Engineer: The target is a DUF7673 domain-containing protein from Hyphomicrobiales.

Target sequence: MDETTRAAFERLLTIARSDTGQSRRVADFILAWWNAMDLGGFDIADLFAVDEAIARDMATVFAYVASRPVAEYPEAYRTEIEDVIQQWRPDVWAKATEAV

Starting nanobody, numbered sequentially like the target: QVQLQESGGGLVQAGGSLRLSCAASGHTVSELDVGWFRQAPGKEREFVGAITREDGSTSYADSVKDRFTISRDNAKNTVYLEMNNLKPEDTAVYYCAAIGPSIKYVFIAFLYLYWGQGTQVTVSS

The predicted pose of the binder on its target:
């Protein structure tokens, strides 16, 4: 991951870890990359519902993903993404942590 | 990036033993957290056990503890699941998965990024 993409992703991740209405939309974007099937997808129309700088960072990250020849995930950020899942997908997390 | 291939499944009598293999390619297996999961027909996928990248620590579901053992062979880039004293309720498709979450959450399937295709284990009475 190049420095420009990494900086954009880290800004998005910081926003996703706050608790605003934009934070939810940014979390949807990040989690759709991690595992959309279990964690939900990202509504493209949400690009109209975030600040312009956030939408540009999303576009930067999306262009990076689109250019990958094989599946690639933001593995270095797994601990932060676990926190995002707990914050924005609490019902999914609660079910998954039920031992029996 | 990471490709996983399970092998070693088959038909075995109750009380018997079987060893499954999870061969990794595109990555060094000692740098992966690897989990084993299984799914019986009509049931949800369940955690079996995991081995971590750090010190090779293992953890197991209560239902298989003391019967199943996970090990790693770095020379063959392979993780093994040794299953002893098999029971009919162990019948399932067994999957290996890689890059798991932190050690606290190794039992959570949706935190694993890479999955094998599965190998069938059938335990007859």

Analyst: All structures and binding effects here are predicted by computation, not measured at the bench.

Engineer: What happens with the nanobody mutations D33→N in CDR1 and L111→S in CDR3?

Analyst: Predicted affinity is lower, and the mutant cannot be placed reliably on the target. In the starting design, D33 forms a salt bridge with target R78, while L111 rests against target E82 and W93. Asparagine removes the charge and serine most of the nonpolar surface, so either could be responsible. The starting design remains the parent sequence.

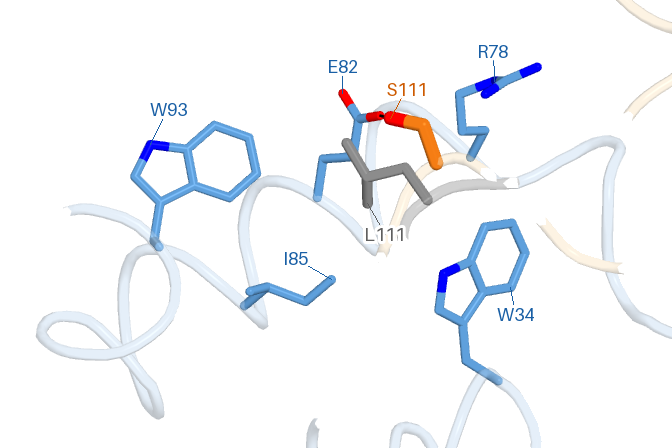
L111→S near target W34, R78, E82, I85 and W93, with the old side chain gray, the new one orange and target residues blue. Only one of the repeated predictions is pictured each time, with dashes for its possible hydrogen bonds; a bond that most other predictions lack is treated as absent in the text.

Engineer: What about S102→L, also in CDR3?

Analyst: The modelled interaction gets stronger, and this becomes the parent sequence. S102 had a backbone hydrogen bond to target E82, whereas leucine has no persistent partner. Elsewhere, binder I99 gains a backbone hydrogen bond to target R78 and binder Y105 reaches target T97, while binder I108, F110 and Y114 each lose an interaction. The contacts don't explain the gain, though the loop may be settling differently.

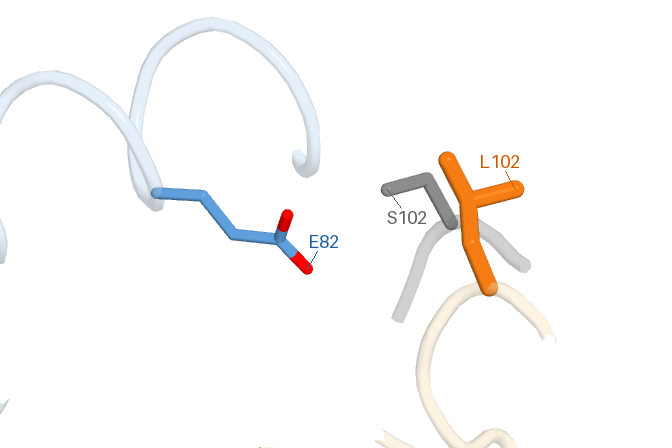
S102→L beside target E82.

Engineer: Next, I99→Y with Y114→L, at opposite ends of CDR3?

Analyst: Predicted affinity falls sharply, with no dependable model of the complex. In the parent sequence, I99 touches target E75 and bonds to R78 through the backbone, and Y114 lies against target Y73. A ring at 99 may crowd the site, or leucine may be a poor substitute in the aromatic pairing. Neither mutation is kept.

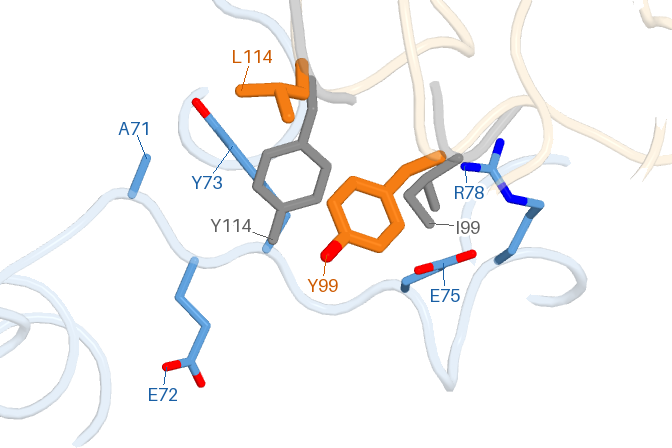
I99→Y and Y114→L with target A71, E72, Y73, E75 and R78.

Engineer: How does the loop take P101→T and L113→N?

Analyst: Predicted affinity rises, so both enter the parent sequence. P101 only grazed target R78 and E82, but threonine sits against E75. N113 keeps leucine's contacts with target W34 and Y73, though not E75. Backbone hydrogen bonds shift too: binder I99 and G100 lose theirs to target R78, binder L102 gains one, and G100 now bonds to target E75. Small polar residues plausibly suit this charged patch, but the two effects can't be separated.

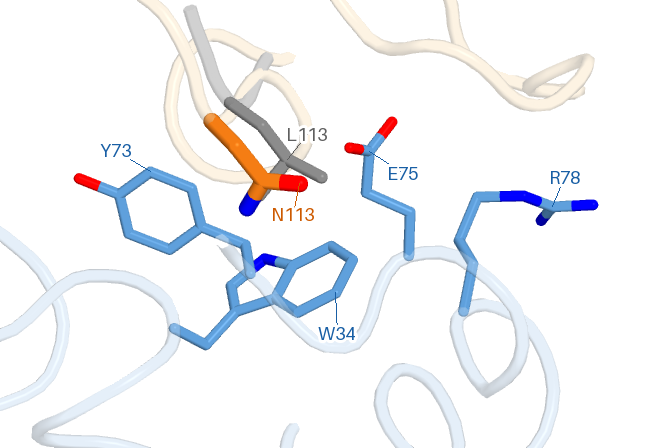
L113→N among target W34, Y73, E75 and R78.

Engineer: And if I99→L is paired with Y105→S?

Analyst: The modelled interaction gets much weaker, and the binding position becomes uncertain. Binder I99 now contacts target W34 and E75, and Y105 leans on target W93. Serine cannot supply that broad aromatic surface, which seems the likelier cause, although leucine's different branching could also matter. The parent sequence stands.

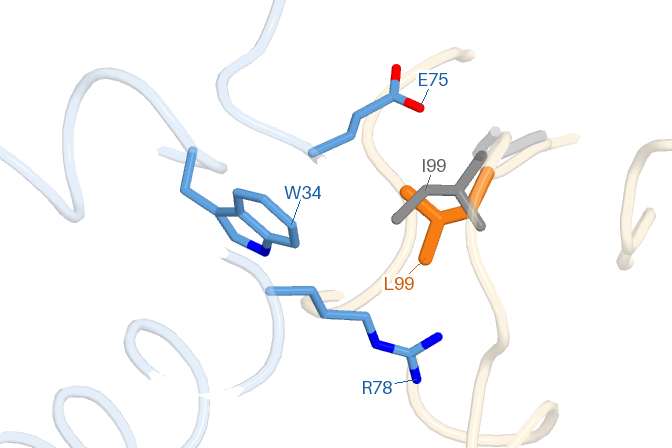
I99→L near target W34, E75 and R78.

Engineer: What do two prolines do, G100→P and L102→P?

Analyst: Predicted affinity is essentially unchanged, so neither is adopted here. Binder position 100 trades its backbone hydrogen bond to target E75 for simple contact, consistent with proline lacking an amide hydrogen. Position 102 keeps its backbone bond to target R78, which a proline carbonyl can still accept. The loop appears to tolerate this stiffening.

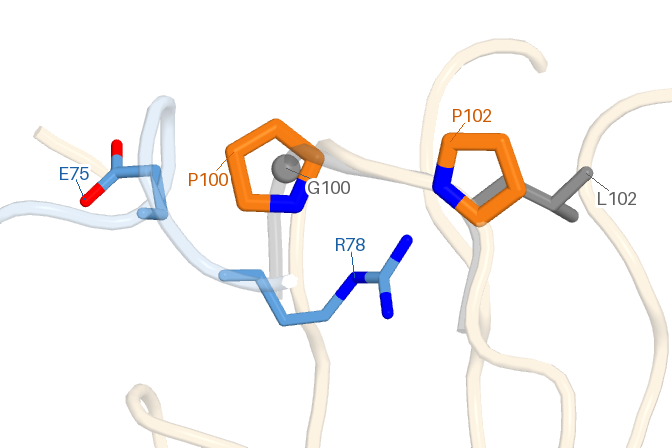
G100→P and L102→P beside target E75 and R78.

Engineer: What comes of F110→Y with Y112→T?

Analyst: Predicted affinity is far lower, no convincing arrangement emerges, and the pair is dropped. Binder F110 nestles among target N35, D38, L39, I85, V92, W93 and A96, with a backbone hydrogen bond to W34. That largely nonpolar pocket may have no room or partner for a hydroxyl. Binder Y112 has no lasting target contact, but it could support the loop's shape.

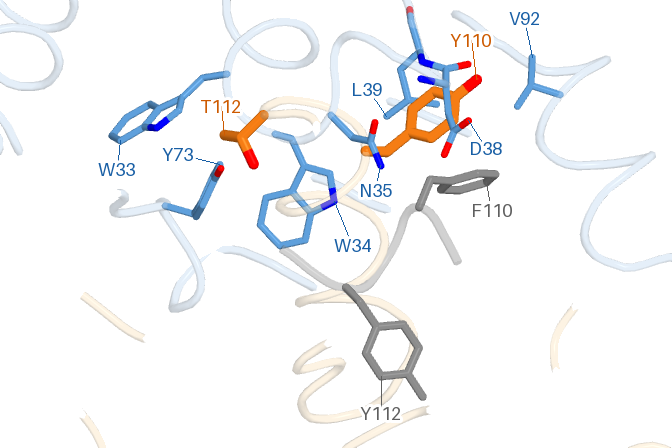
F110→Y and Y112→T laid onto the parent sequence's pose, with target W33, W34, N35, D38, L39, Y73 and V92.

Engineer: And G100→L on its own?

Analyst: The modelled interaction weakens greatly, so glycine stays. Leucine touches target E75 but loses the backbone hydrogen bond to it. The proline mutant lost that bond without a net penalty, so I suspect leucine's projecting bulk fits this stretch of loop poorly.

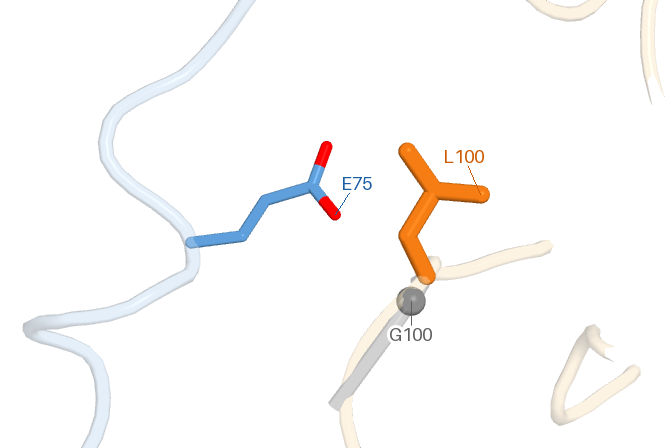
G100→L beside target E75.

Engineer: Suppose I99→A is combined with L102→P?

Analyst: Predicted affinity is higher, and both are carried forward. Alanine gives up isoleucine's contact with target W34 and only skims E75 and R78, while P102 just brushes R78 instead of bonding to it. The gains are at other binder positions: T101 forms hydrogen bonds with target E75 involving the backbone, and L111 gains a backbone bond to target R78. Less bulk and more rigidity may seat the loop better, though neither mutation is isolated.

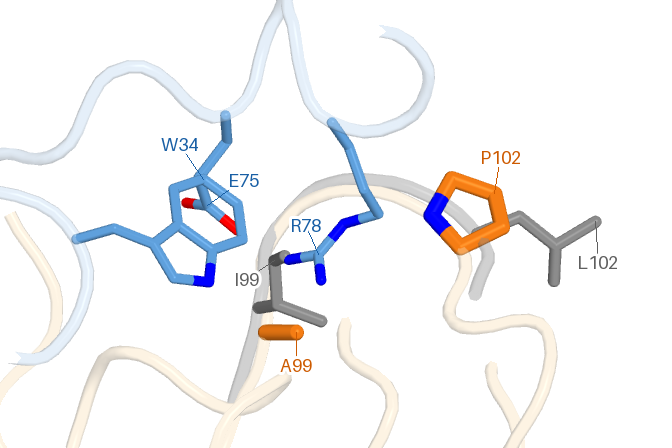
I99→A and L102→P near target W34, E75 and R78.

Engineer: How about L111→V and N113→G?

Analyst: Predicted affinity drops steeply, and the parent sequence is retained. Valine still meets target E82 but lacks L111's backbone hydrogen bond to R78. By now binder N113 contacts target W34, Y73 and E75 and hydrogen-bonds to R78, whereas glycine manages only faint contact with Y73 and E75. Binder P102 picks up a backbone bond to target R78, apparently too little to compensate.

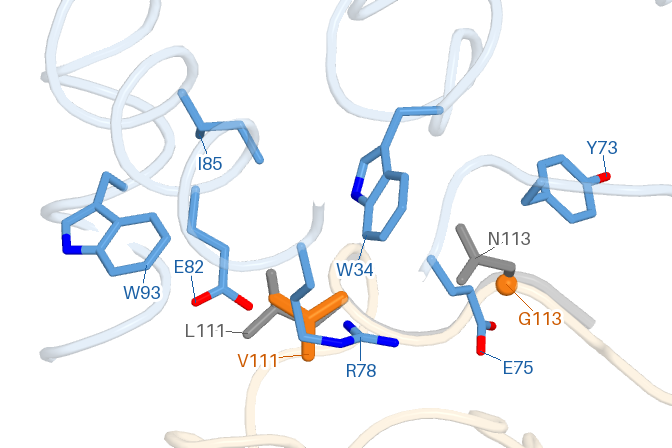
L111→V and N113→G with target W34, Y73, E75, R78, E82, I85 and W93.

Engineer: What is the effect of T101→D with F110→T?

Analyst: The modelled interaction is far weaker, without a trustworthy bound structure, so both are discarded. Binder T101 hydrogen-bonds to target E75 and R78, and aspartate would put a negative charge next to E75. Threonine at 110 would leave much of the phenylalanine's pocket empty. Either could be enough.

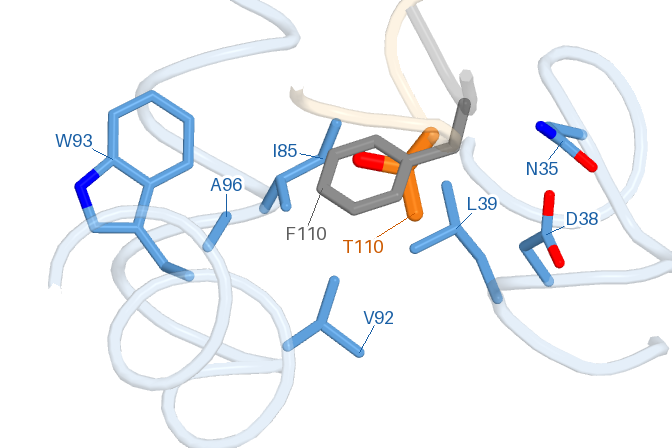
F110→T among target N35, D38, L39, I85, V92, W93 and A96.

Engineer: Where do G100→M and I108→P lead?

Analyst: To much lower predicted affinity, and neither is kept. Methionine preserves the backbone hydrogen bond to target E75, and proline touches target A96 as isoleucine did. Binder T101 rearranges its bonding to target E75, while binder Y105 and A109 gain contacts with target T97 and N35, respectively. None of this accounts for the loss. Bulk at 100 would match the leucine result, but proline could also strain the backbone.

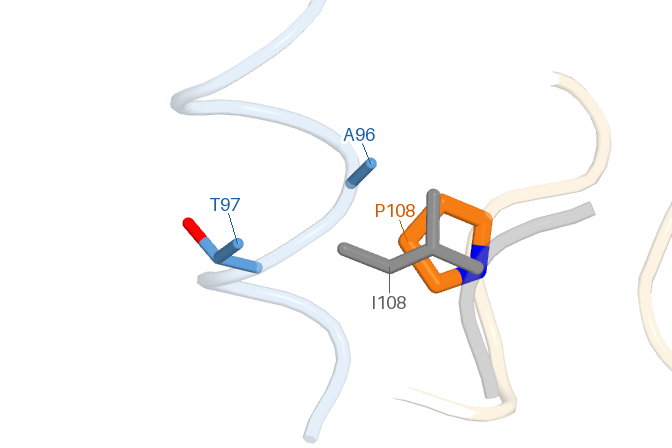
I108→P beside target A96 and T97.

Engineer: What does F107→H do?

Analyst: Predicted affinity stays about level, and the parent sequence keeps phenylalanine. Binder F107 rests on target V100, while histidine instead hydrogen-bonds to the backbone of target A96. A polar interaction seems to offset a nonpolar one, suggesting some freedom at this position.

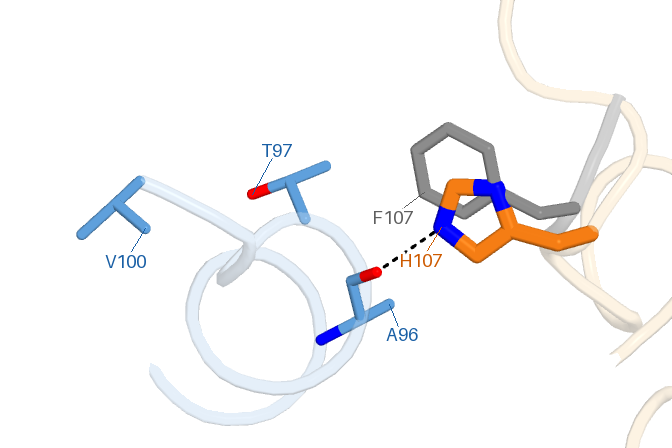
F107→H near target A96, T97 and V100.

Engineer: And F110→L together with Y114→D?

Analyst: Predicted affinity falls a long way, and the nanobody has no well-defined placement. Leucine is nonpolar but lacks the flat ring that binder F110 sets among target L39, I85 and W93. Aspartate replaces the ring against target Y73 with a charge near an acidic loop. The blame can't be divided, and the parent sequence is unchanged.

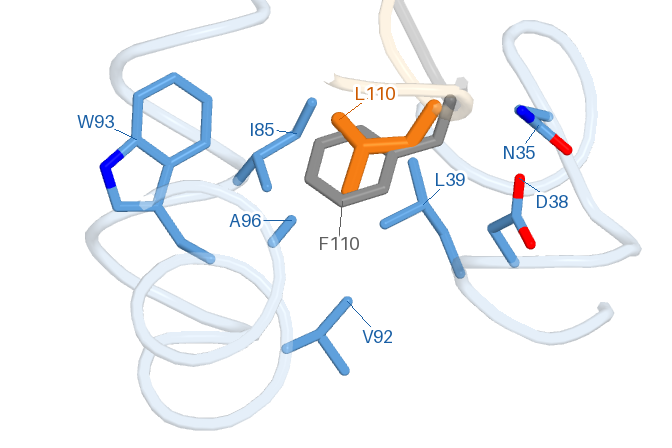
F110→L with target N35, D38, L39, I85, V92, W93 and A96.

Engineer: What about L111→W alone?

Analyst: The modelled interaction gets markedly weaker, so leucine remains. Tryptophan keeps the backbone bond to target R78 and the contact with E82, and also presses against W34, R78, I85 and W93. Binder Y114 gains target E75, but binder Y105 loses target W93. The large ring may displace its neighbours, so touching more of the target need not mean a better fit.

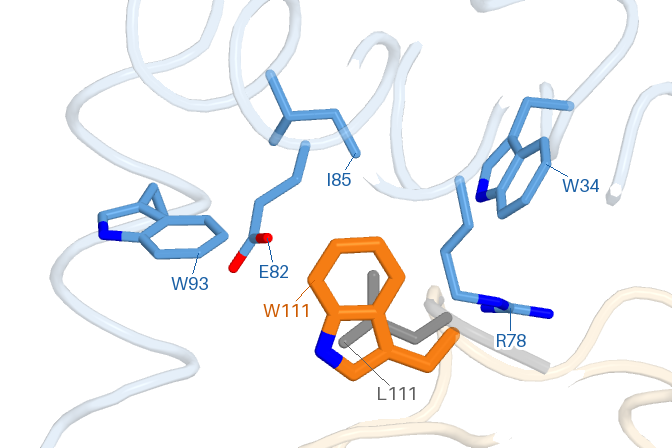
L111→W among target W34, R78, E82, I85 and W93.

Engineer: And F110→N by itself?

Analyst: Predicted affinity is much lower, with no credible docked arrangement, and the mutation is rejected. Here the loss belongs to binder position 110 alone. A small polar amide probably cannot fill the pocket lined by target L39, I85, V92 and W93. That fits the results with tyrosine, threonine and leucine, although each came with a second mutation.

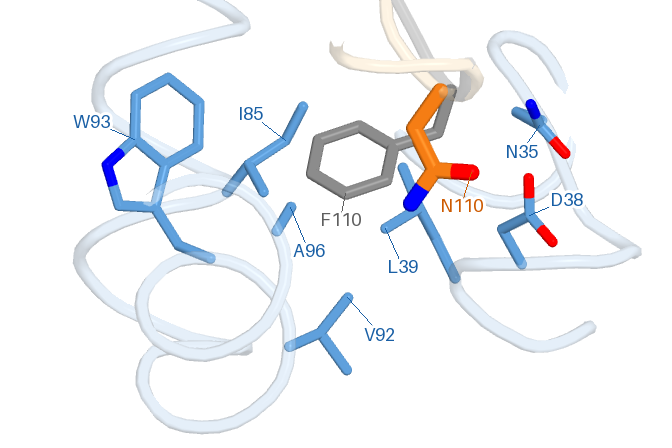
F110→N laid onto the parent sequence's pose, with target N35, D38, L39, I85, V92, W93 and A96.

Engineer: Which design comes out best overall?

Analyst: The one carrying I99→A, P101→T, S102→P and L113→N. Its predicted affinity is far higher than the starting design's, and its interface is modelled with confidence.

Final sequence: QVQLQESGGGLVQAGGSLRLSCAASGHTVSELDVGWFRQAPGKEREFVGAITREDGSTSYADSVKDRFTISRDNAKNTVYLEMNNLKPEDTAVYYCAAAGTPIKYVFIAFLYNYWGQGTQVTVSS

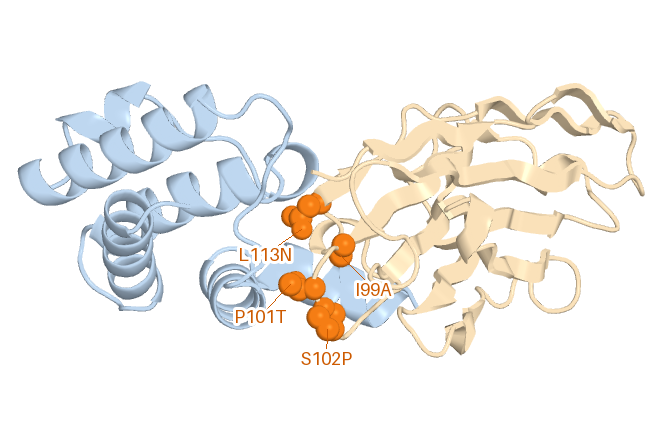
The final complex, with the target pale blue, the binder pale orange and side chains that differ from the start as orange spheres.

Engineer: So what does this target want from a binder?

Analyst: The predictions favor a CDR3 that pairs a nonpolar anchor with a polar network. The anchor is binder F110, in the pocket around target L39, I85, V92 and W93. Binder Y105, I108 and Y114 add contact with target W93, A96 and Y73, respectively, and framework R45 forms a salt bridge with target D38.

Around target E75 and R78, they favor small, neutral hydrogen-bonding side chains, as in binder T101 and N113, supported by backbone bonds from G100 and L111. Compact alanine at binder 99 and proline at 102 work as a pair, leucine is the preferred size at 111, and 107 accepts phenylalanine or histidine.

They argue against replacing binder F110, putting a long side chain at 100 or enlarging 111 to tryptophan. With less certainty, since those mutations came in pairs, they also discourage shrinking 111 or 113, removing the rings at 105 and 114, and adding negative charge near target E75.